The starting design is a 122-residue nanobody that sits against Thoeris anti-defense 2-like domain-containing protein, using both its CDR loops and its framework. Binding is predicted in silico from a model's assessment of the interface, so all structures and outcomes here are computed rather than measured.

Target sequence: MSKETFDFSEALRRMKEGKKVRRKIFADGTYAYIDKNYLGSEALMYNSIGRAAPVLWLLPEPILATDWEEV

Starting nanobody: QVQLQESGGGLVQAGGSLRLSCAASGNIFGIEYMGWYRQAPGKERELVAGIISSGSTVYADSVKGRFTISRDNAKNTVYLQMNSLKPEDTAVYYCAVIANISRDRPRLALYWGQGTQVTVSS

Predicted structure:
Amino acid sequence: MSKETFDFSEALRRMKEGKKVRRKIFADGTYAYIDKNYLGSEALMYNSIGRAAPVLWLLPEPILATDWEEV
Amino acid sequence: QVQLQESGGGLVQAGGSLRLSCAASGNIFGIEYMGWYRQAPGKERELVAGIISSGSTVYADSVKGRFTISRDNAKNTVYLQMNSLKPEDTAVYYCAVIANISRDRPRLALYWGQGTQVTVSS
């Protein structure tokens, strides 16, 4: 079976549950997640090999992508 | 594979200006995002400003109207023009980049610089 893929709406729902998500275009060890208490609020985080940054998703491509998968 | 080098920090009086630069070098085939973050002693690192490949920008509320982010795609370099500096802007400033590290197809990864100190005296 191929790995389940989903759109960003489902990716966001899973991240709110504490899951990590990625796409095939992410380098090895790279994923997105929600930090539920970043500076007192939730933040969308981008992590590569243990180094994370809050990144605003300003491009429509990631939001419109359908190849998200759970890590 | 990718190195980020910040420069332009230093000591400045309140009301003054500084311009930070961050040059990305190495195995880079595109840059999707460049951002400036800052960390004051005893605080978490916070986003100051970000810019994506299309040129769209975002700013922390505390710096809007005073700071301007820009990028030079030919040099893989991001700038932060900091005007009307206040003592509360004192921090180590870091750049972060999401870069494509593969020639053939996208392989996106996040990299951080080592930081540059900005000190604003009253």

Numbering is sequential along each chain, with no antibody scheme. CDR3 lies along target I25 and A27 and reaches the strand residues Y46, S48, A52, A53 and V55. CDR1 touches target V55, and CDR2 meets L56, L58 and L59. The framework rests against target Y38, L39, R51 to P54, and L56. Each round makes one replacement in the baseline, the best nanobody so far.

## Round 1: position 52

What does I to G at position 52, in CDR2, do?

Result: The variant is a far poorer predicted binder. Binder I52 rests against target L58 and L59, whereas the glycine variant cannot be placed reliably. Losing the side chain probably removes hydrophobic support and loosens the loop.

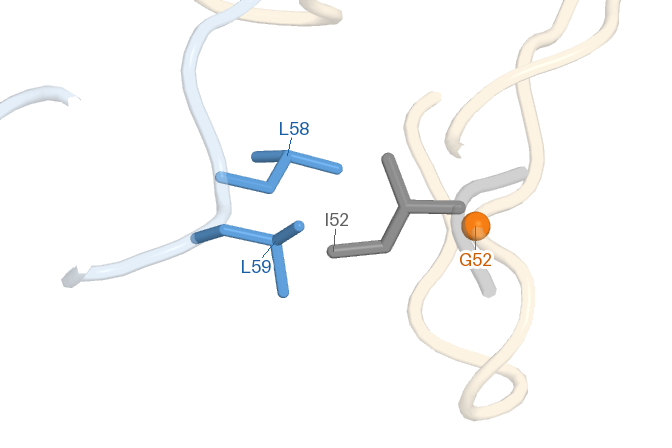
I to G at position 52, laid onto the baseline pose near target L58 and L59, with the old side chain gray, the new residue orange and the target's residues blue. The close-ups each come from a single predicted structure, whose polar contacts are dashed; some don't hold up in repeat predictions, and the text doesn't count them.

## Round 2: position 98

How does I to P at position 98, in CDR3, fare?

Result: It underperforms in silico. Isoleucine touches target Y46 and V55, while proline keeps only Y46. Among other shifts, binder Y37 loses its hydrogen bond to the backbone of target P54. Proline's compact, rigid ring may cover this surface less well.

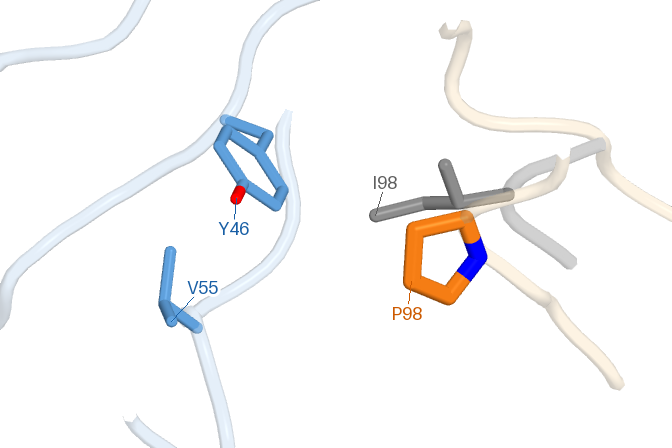
I to P at position 98, with target Y46 and V55.

## Round 3: position 52

What about I to S at position 52?

Result: This is expected to hurt greatly. The complex becomes uncertain, so no new contacts can be assigned. A small polar serine probably cannot replace isoleucine's packing against target L58 and L59.

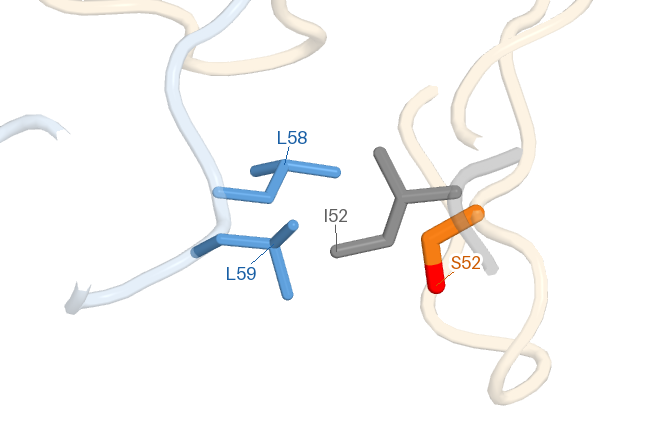
I to S at position 52, laid onto the baseline pose beside target L58 and L59.

## Round 4: position 98

What follows from I to W at position 98?

Result: The variant outperforms the baseline in silico, and W98 is carried forward. Tryptophan keeps the contacts with target Y46 and V55 and adds F26 and T30. Its broad ring seems to fill this partly aromatic patch, outweighing the loss of binder Y37's hydrogen bond to target P54 and binder L110's contact with target Y46.

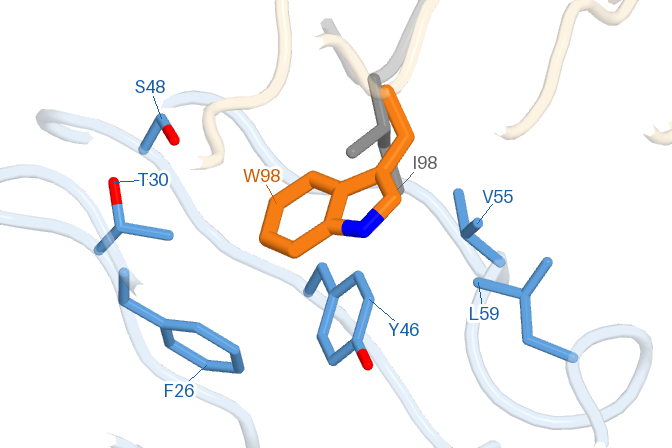
I to W at position 98, with target F26, T30, Y46 and V55.

## Round 5: position 109

How does A to S at position 109, in CDR3, compare?

Result: Serine makes a poorer predicted binder. Alanine only grazes target A27, T30 and S48, while serine forms a hydrogen bond to S48. That bond may not repay the cost of stripping water from the hydroxyl.

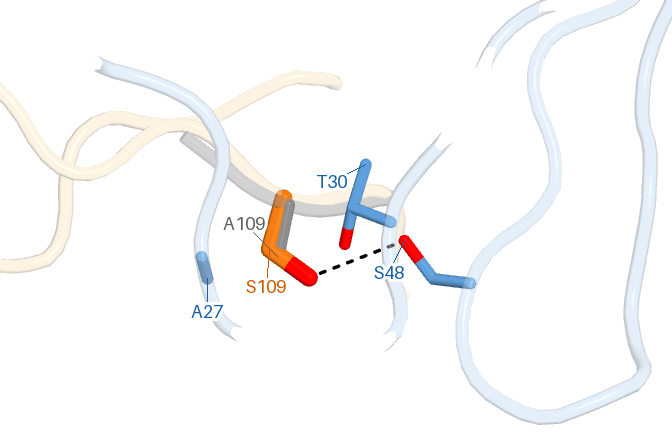
A to S at position 109, with target A27, T30 and S48.

## Round 6: position 105

What happens with R to Y at position 105, in CDR3?

Result: It underperforms by a wide margin in silico. The arginine has no persistent contact with the target, yet the tyrosine variant has no dependable placement. The contacts do not explain this.

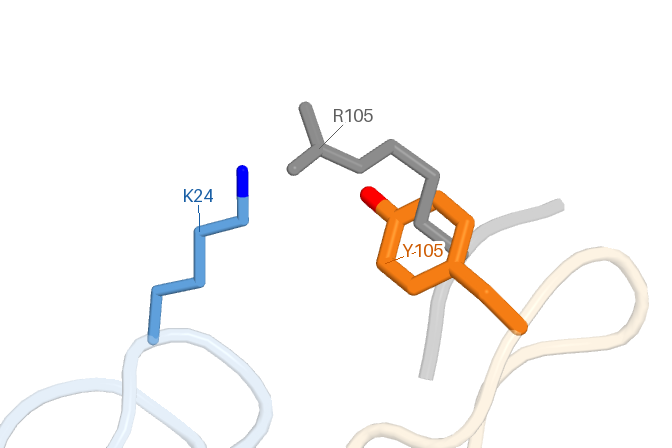
R to Y at position 105, with target K24.

## Round 7: position 110

What is the effect of L to Y at position 110, in CDR3?

Result: The replacement is expected to hurt. The backbone hydrogen bond to target S48 and the contact with A53 persist, but packing on A52 goes, and binder Y37 leaves target P54. Leucine may fit over these alanines better than a longer, flat ring.

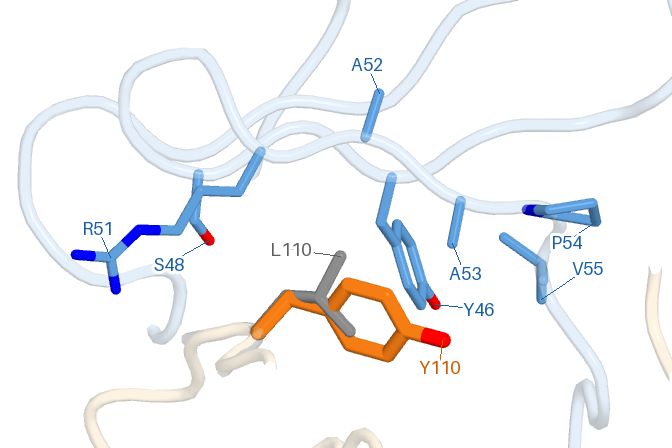
L to Y at position 110, with target S48, A52, A53 and P54.

## Round 8: position 50

How does G to T at position 50, in CDR2, turn out?

Result: In silico, it underperforms the baseline. Glycine makes no lasting contact, and threonine merely brushes target W57. Binder Y33 gains contact with target Y46, and binder L47 a backbone hydrogen bond to target Y38, so the contacts offer no clear reason for the decline.

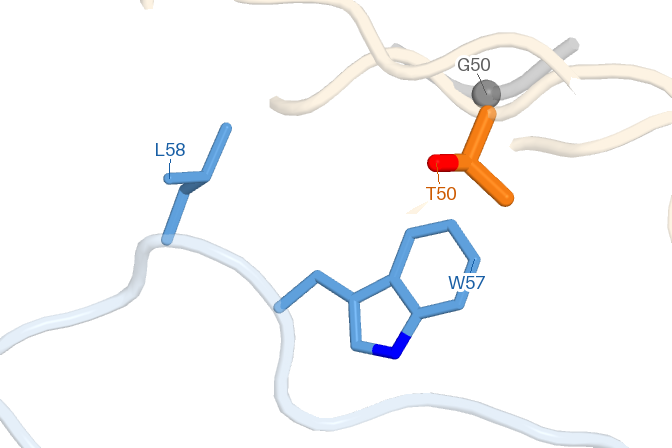
G to T at position 50, with target W57 and L58.

## Round 9: position 108

What does L to W at position 108, in CDR3, bring?

Result: This is a better predicted binder, and W108 joins W98 in the baseline. Both leucine and tryptophan lie against target I25 and form backbone-to-backbone hydrogen bonds with I25 and A27. The larger ring may cover I25 more fully, though the unchanged contacts cannot confirm that.

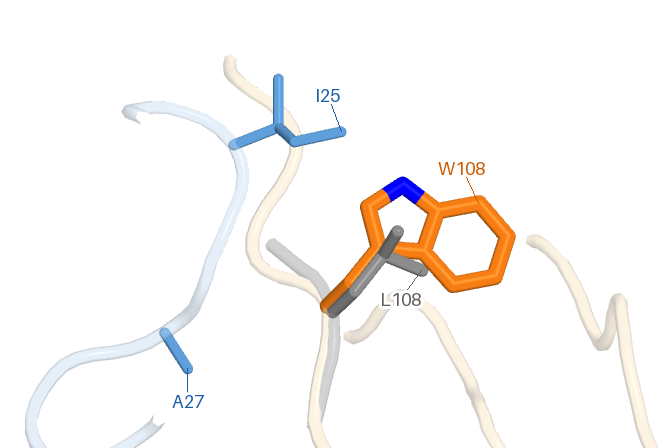
L to W at position 108, with target I25 and A27.

## Round 10: position 52

How does I to H at position 52 fare?

Result: Histidine is expected to help, and H52 enters the baseline. Isoleucine by now touches only target L59, while histidine meets both W57 and L59. Binder Y33 also gains a hydrogen bond to the backbone of target L56. The flat imidazole plausibly suits the target's tryptophan and helps Y33 settle.

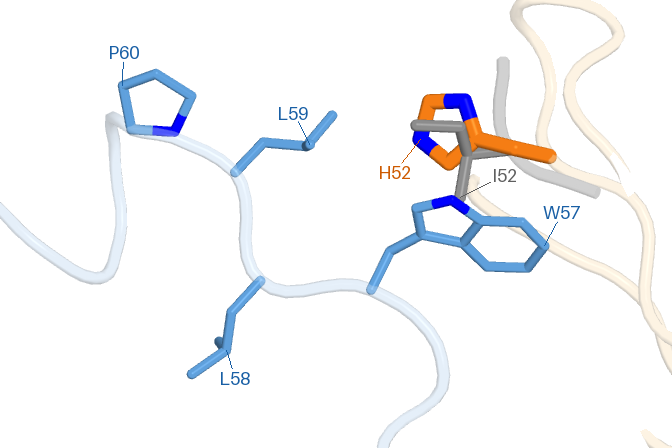
I to H at position 52, with target W57, L58, L59 and P60.

## Round 11: position 52

What about H to T at position 52?

Result: Threonine underperforms histidine in silico. It keeps target W57 but loses L59, which binder E32 now touches. Binder Y33 loses both its hydrogen bond and its packing with target L56. Threonine may be too short to span W57 and L59.

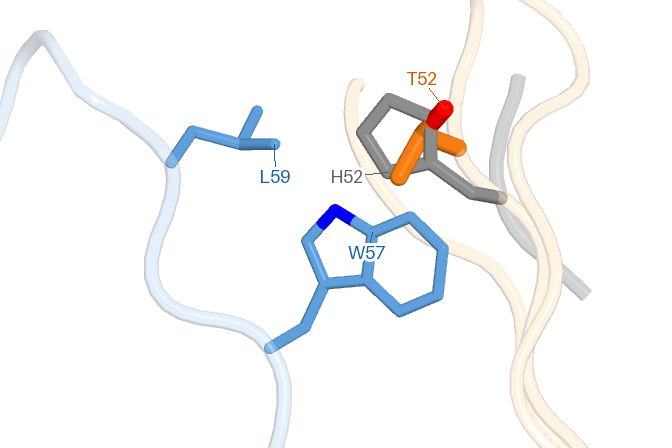
H to T at position 52, with target W57 and L59.

## Round 12: position 33

What follows from Y to F at position 33, in CDR1?

Result: The variant is a poorer predicted binder. Phenylalanine still meets target W57 but loses tyrosine's packing and hydrogen bond with L56. Other contacts shift too, with binder Y37 regaining its bond to target P54. Since only a hydroxyl is removed, its bond to the L56 backbone probably matters.

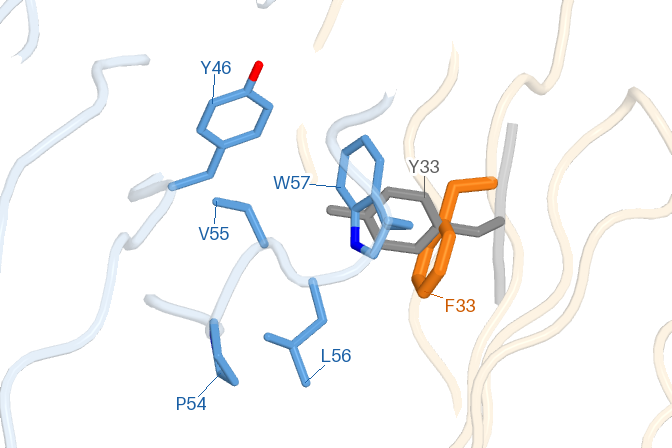
Y to F at position 33, with target V55, L56 and W57.

## Round 13: position 51

How does I to Y at position 51, in CDR2, compare?

Result: It is expected to hurt severely. Isoleucine only skims target W57, tyrosine holds no regular contact, and binder Y33 loses its bond to target L56. This position commonly faces a nanobody's core, so a bulkier residue may distort CDR2.

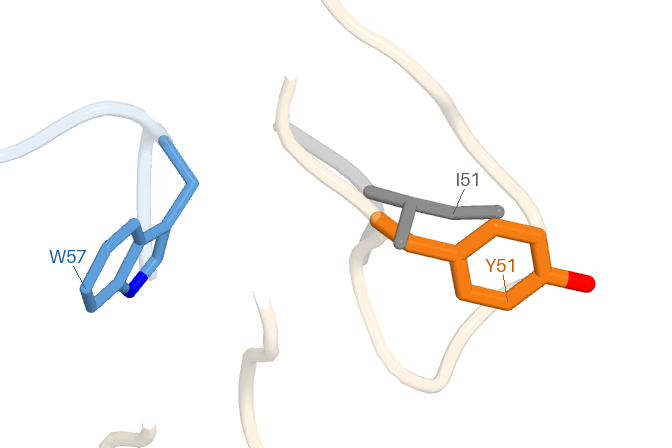
I to Y at position 51, with target W57.

## Round 14: position 107

What happens with R to A at position 107, in CDR3?

Result: Alanine gives a poorer predicted binder. It touches target A27 just as arginine does, but the bond from binder Y33 to target L56 disappears. The effect may be indirect, through the seating of the whole nanobody.

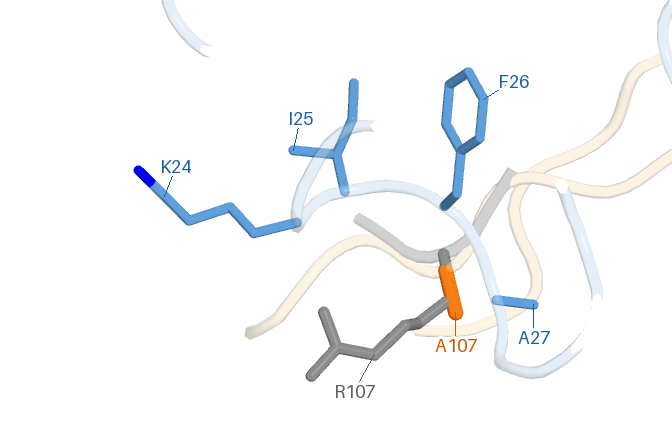
R to A at position 107, with target K24, I25, F26 and A27.

## Round 15: position 108

What is the effect of W to Q at position 108?

Result: The variant heavily underperforms in silico. Glutamine preserves the backbone bonds to target I25 and A27 and still touches I25, while binder Y33 loses its bond to target L56. A polar amide is probably a poor cover for the hydrophobic I25.

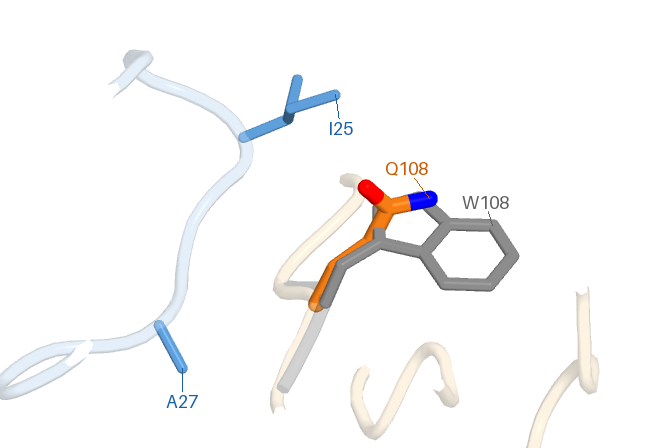
W to Q at position 108, with target I25 and A27.

## Round 16: position 52

How does H to M at position 52 turn out?

Result: Methionine is expected to hurt. Like histidine it reaches target W57 and L59, but binder Y33 no longer bonds to target L56. Reach alone seems insufficient, and a rigid ring may organize this corner better than a flexible chain.

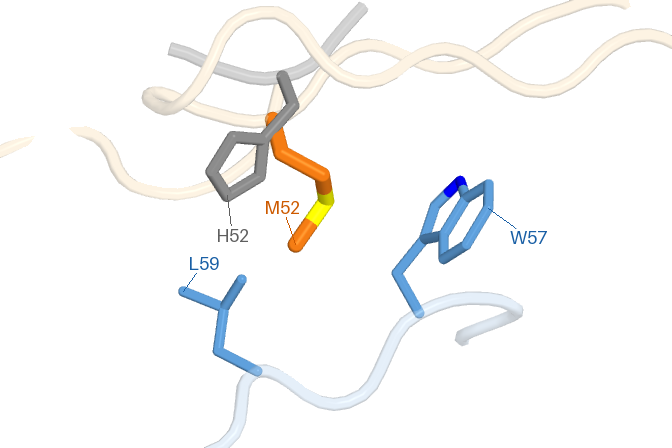
H to M at position 52, with target W57 and L59.

## The final design

The best design carries I to H at position 52, I to W at position 98 and L to W at position 108. It is a far better predicted binder than the starting nanobody, and its interface is modelled with confidence.

Final sequence: QVQLQESGGGLVQAGGSLRLSCAASGNIFGIEYMGWYRQAPGKERELVAGIHSSGSTVYADSVKGRFTISRDNAKNTVYLQMNSLKPEDTAVYYCAVWANISRDRPRWALYWGQGTQVTVSS

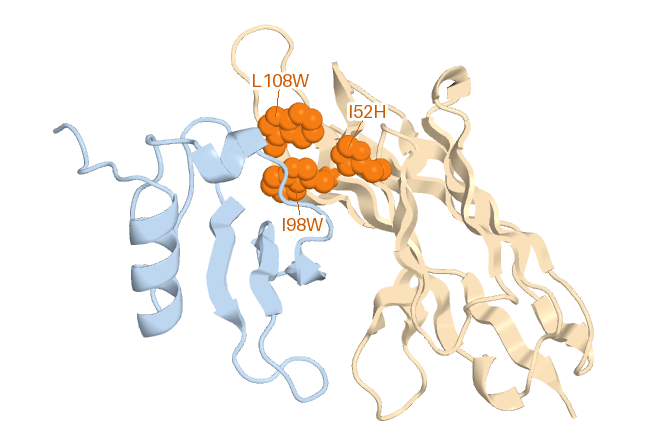
The whole final complex, with the target pale blue, the binder pale orange and the side chains that differ from the start as orange spheres.

## What does this target want from a binder?

The predictions favor rings against the target's hydrophobic patches. In CDR3, that means tryptophan at position 98 against target F26, T30 and Y46, and tryptophan at 108 over target I25, where the backbones pair. Across the site, they favor histidine at binder position 52, spanning target W57 and L59, and tyrosine at 33, whose hydroxyl bonds to the backbone of target L56. Several poorer variants lose that bond, even through replacements in other loops.

Near target S48, A52 and A53, the predictions prefer the nonpolar binder residues A109 and L110 to serine and tyrosine respectively. They disfavor small or flexible residues at binder position 52, proline at 98, glutamine at 108 and alanine at 107. They also favor keeping binder G50, I51 and R105: a residue that scarcely contacts the target is not necessarily free to change.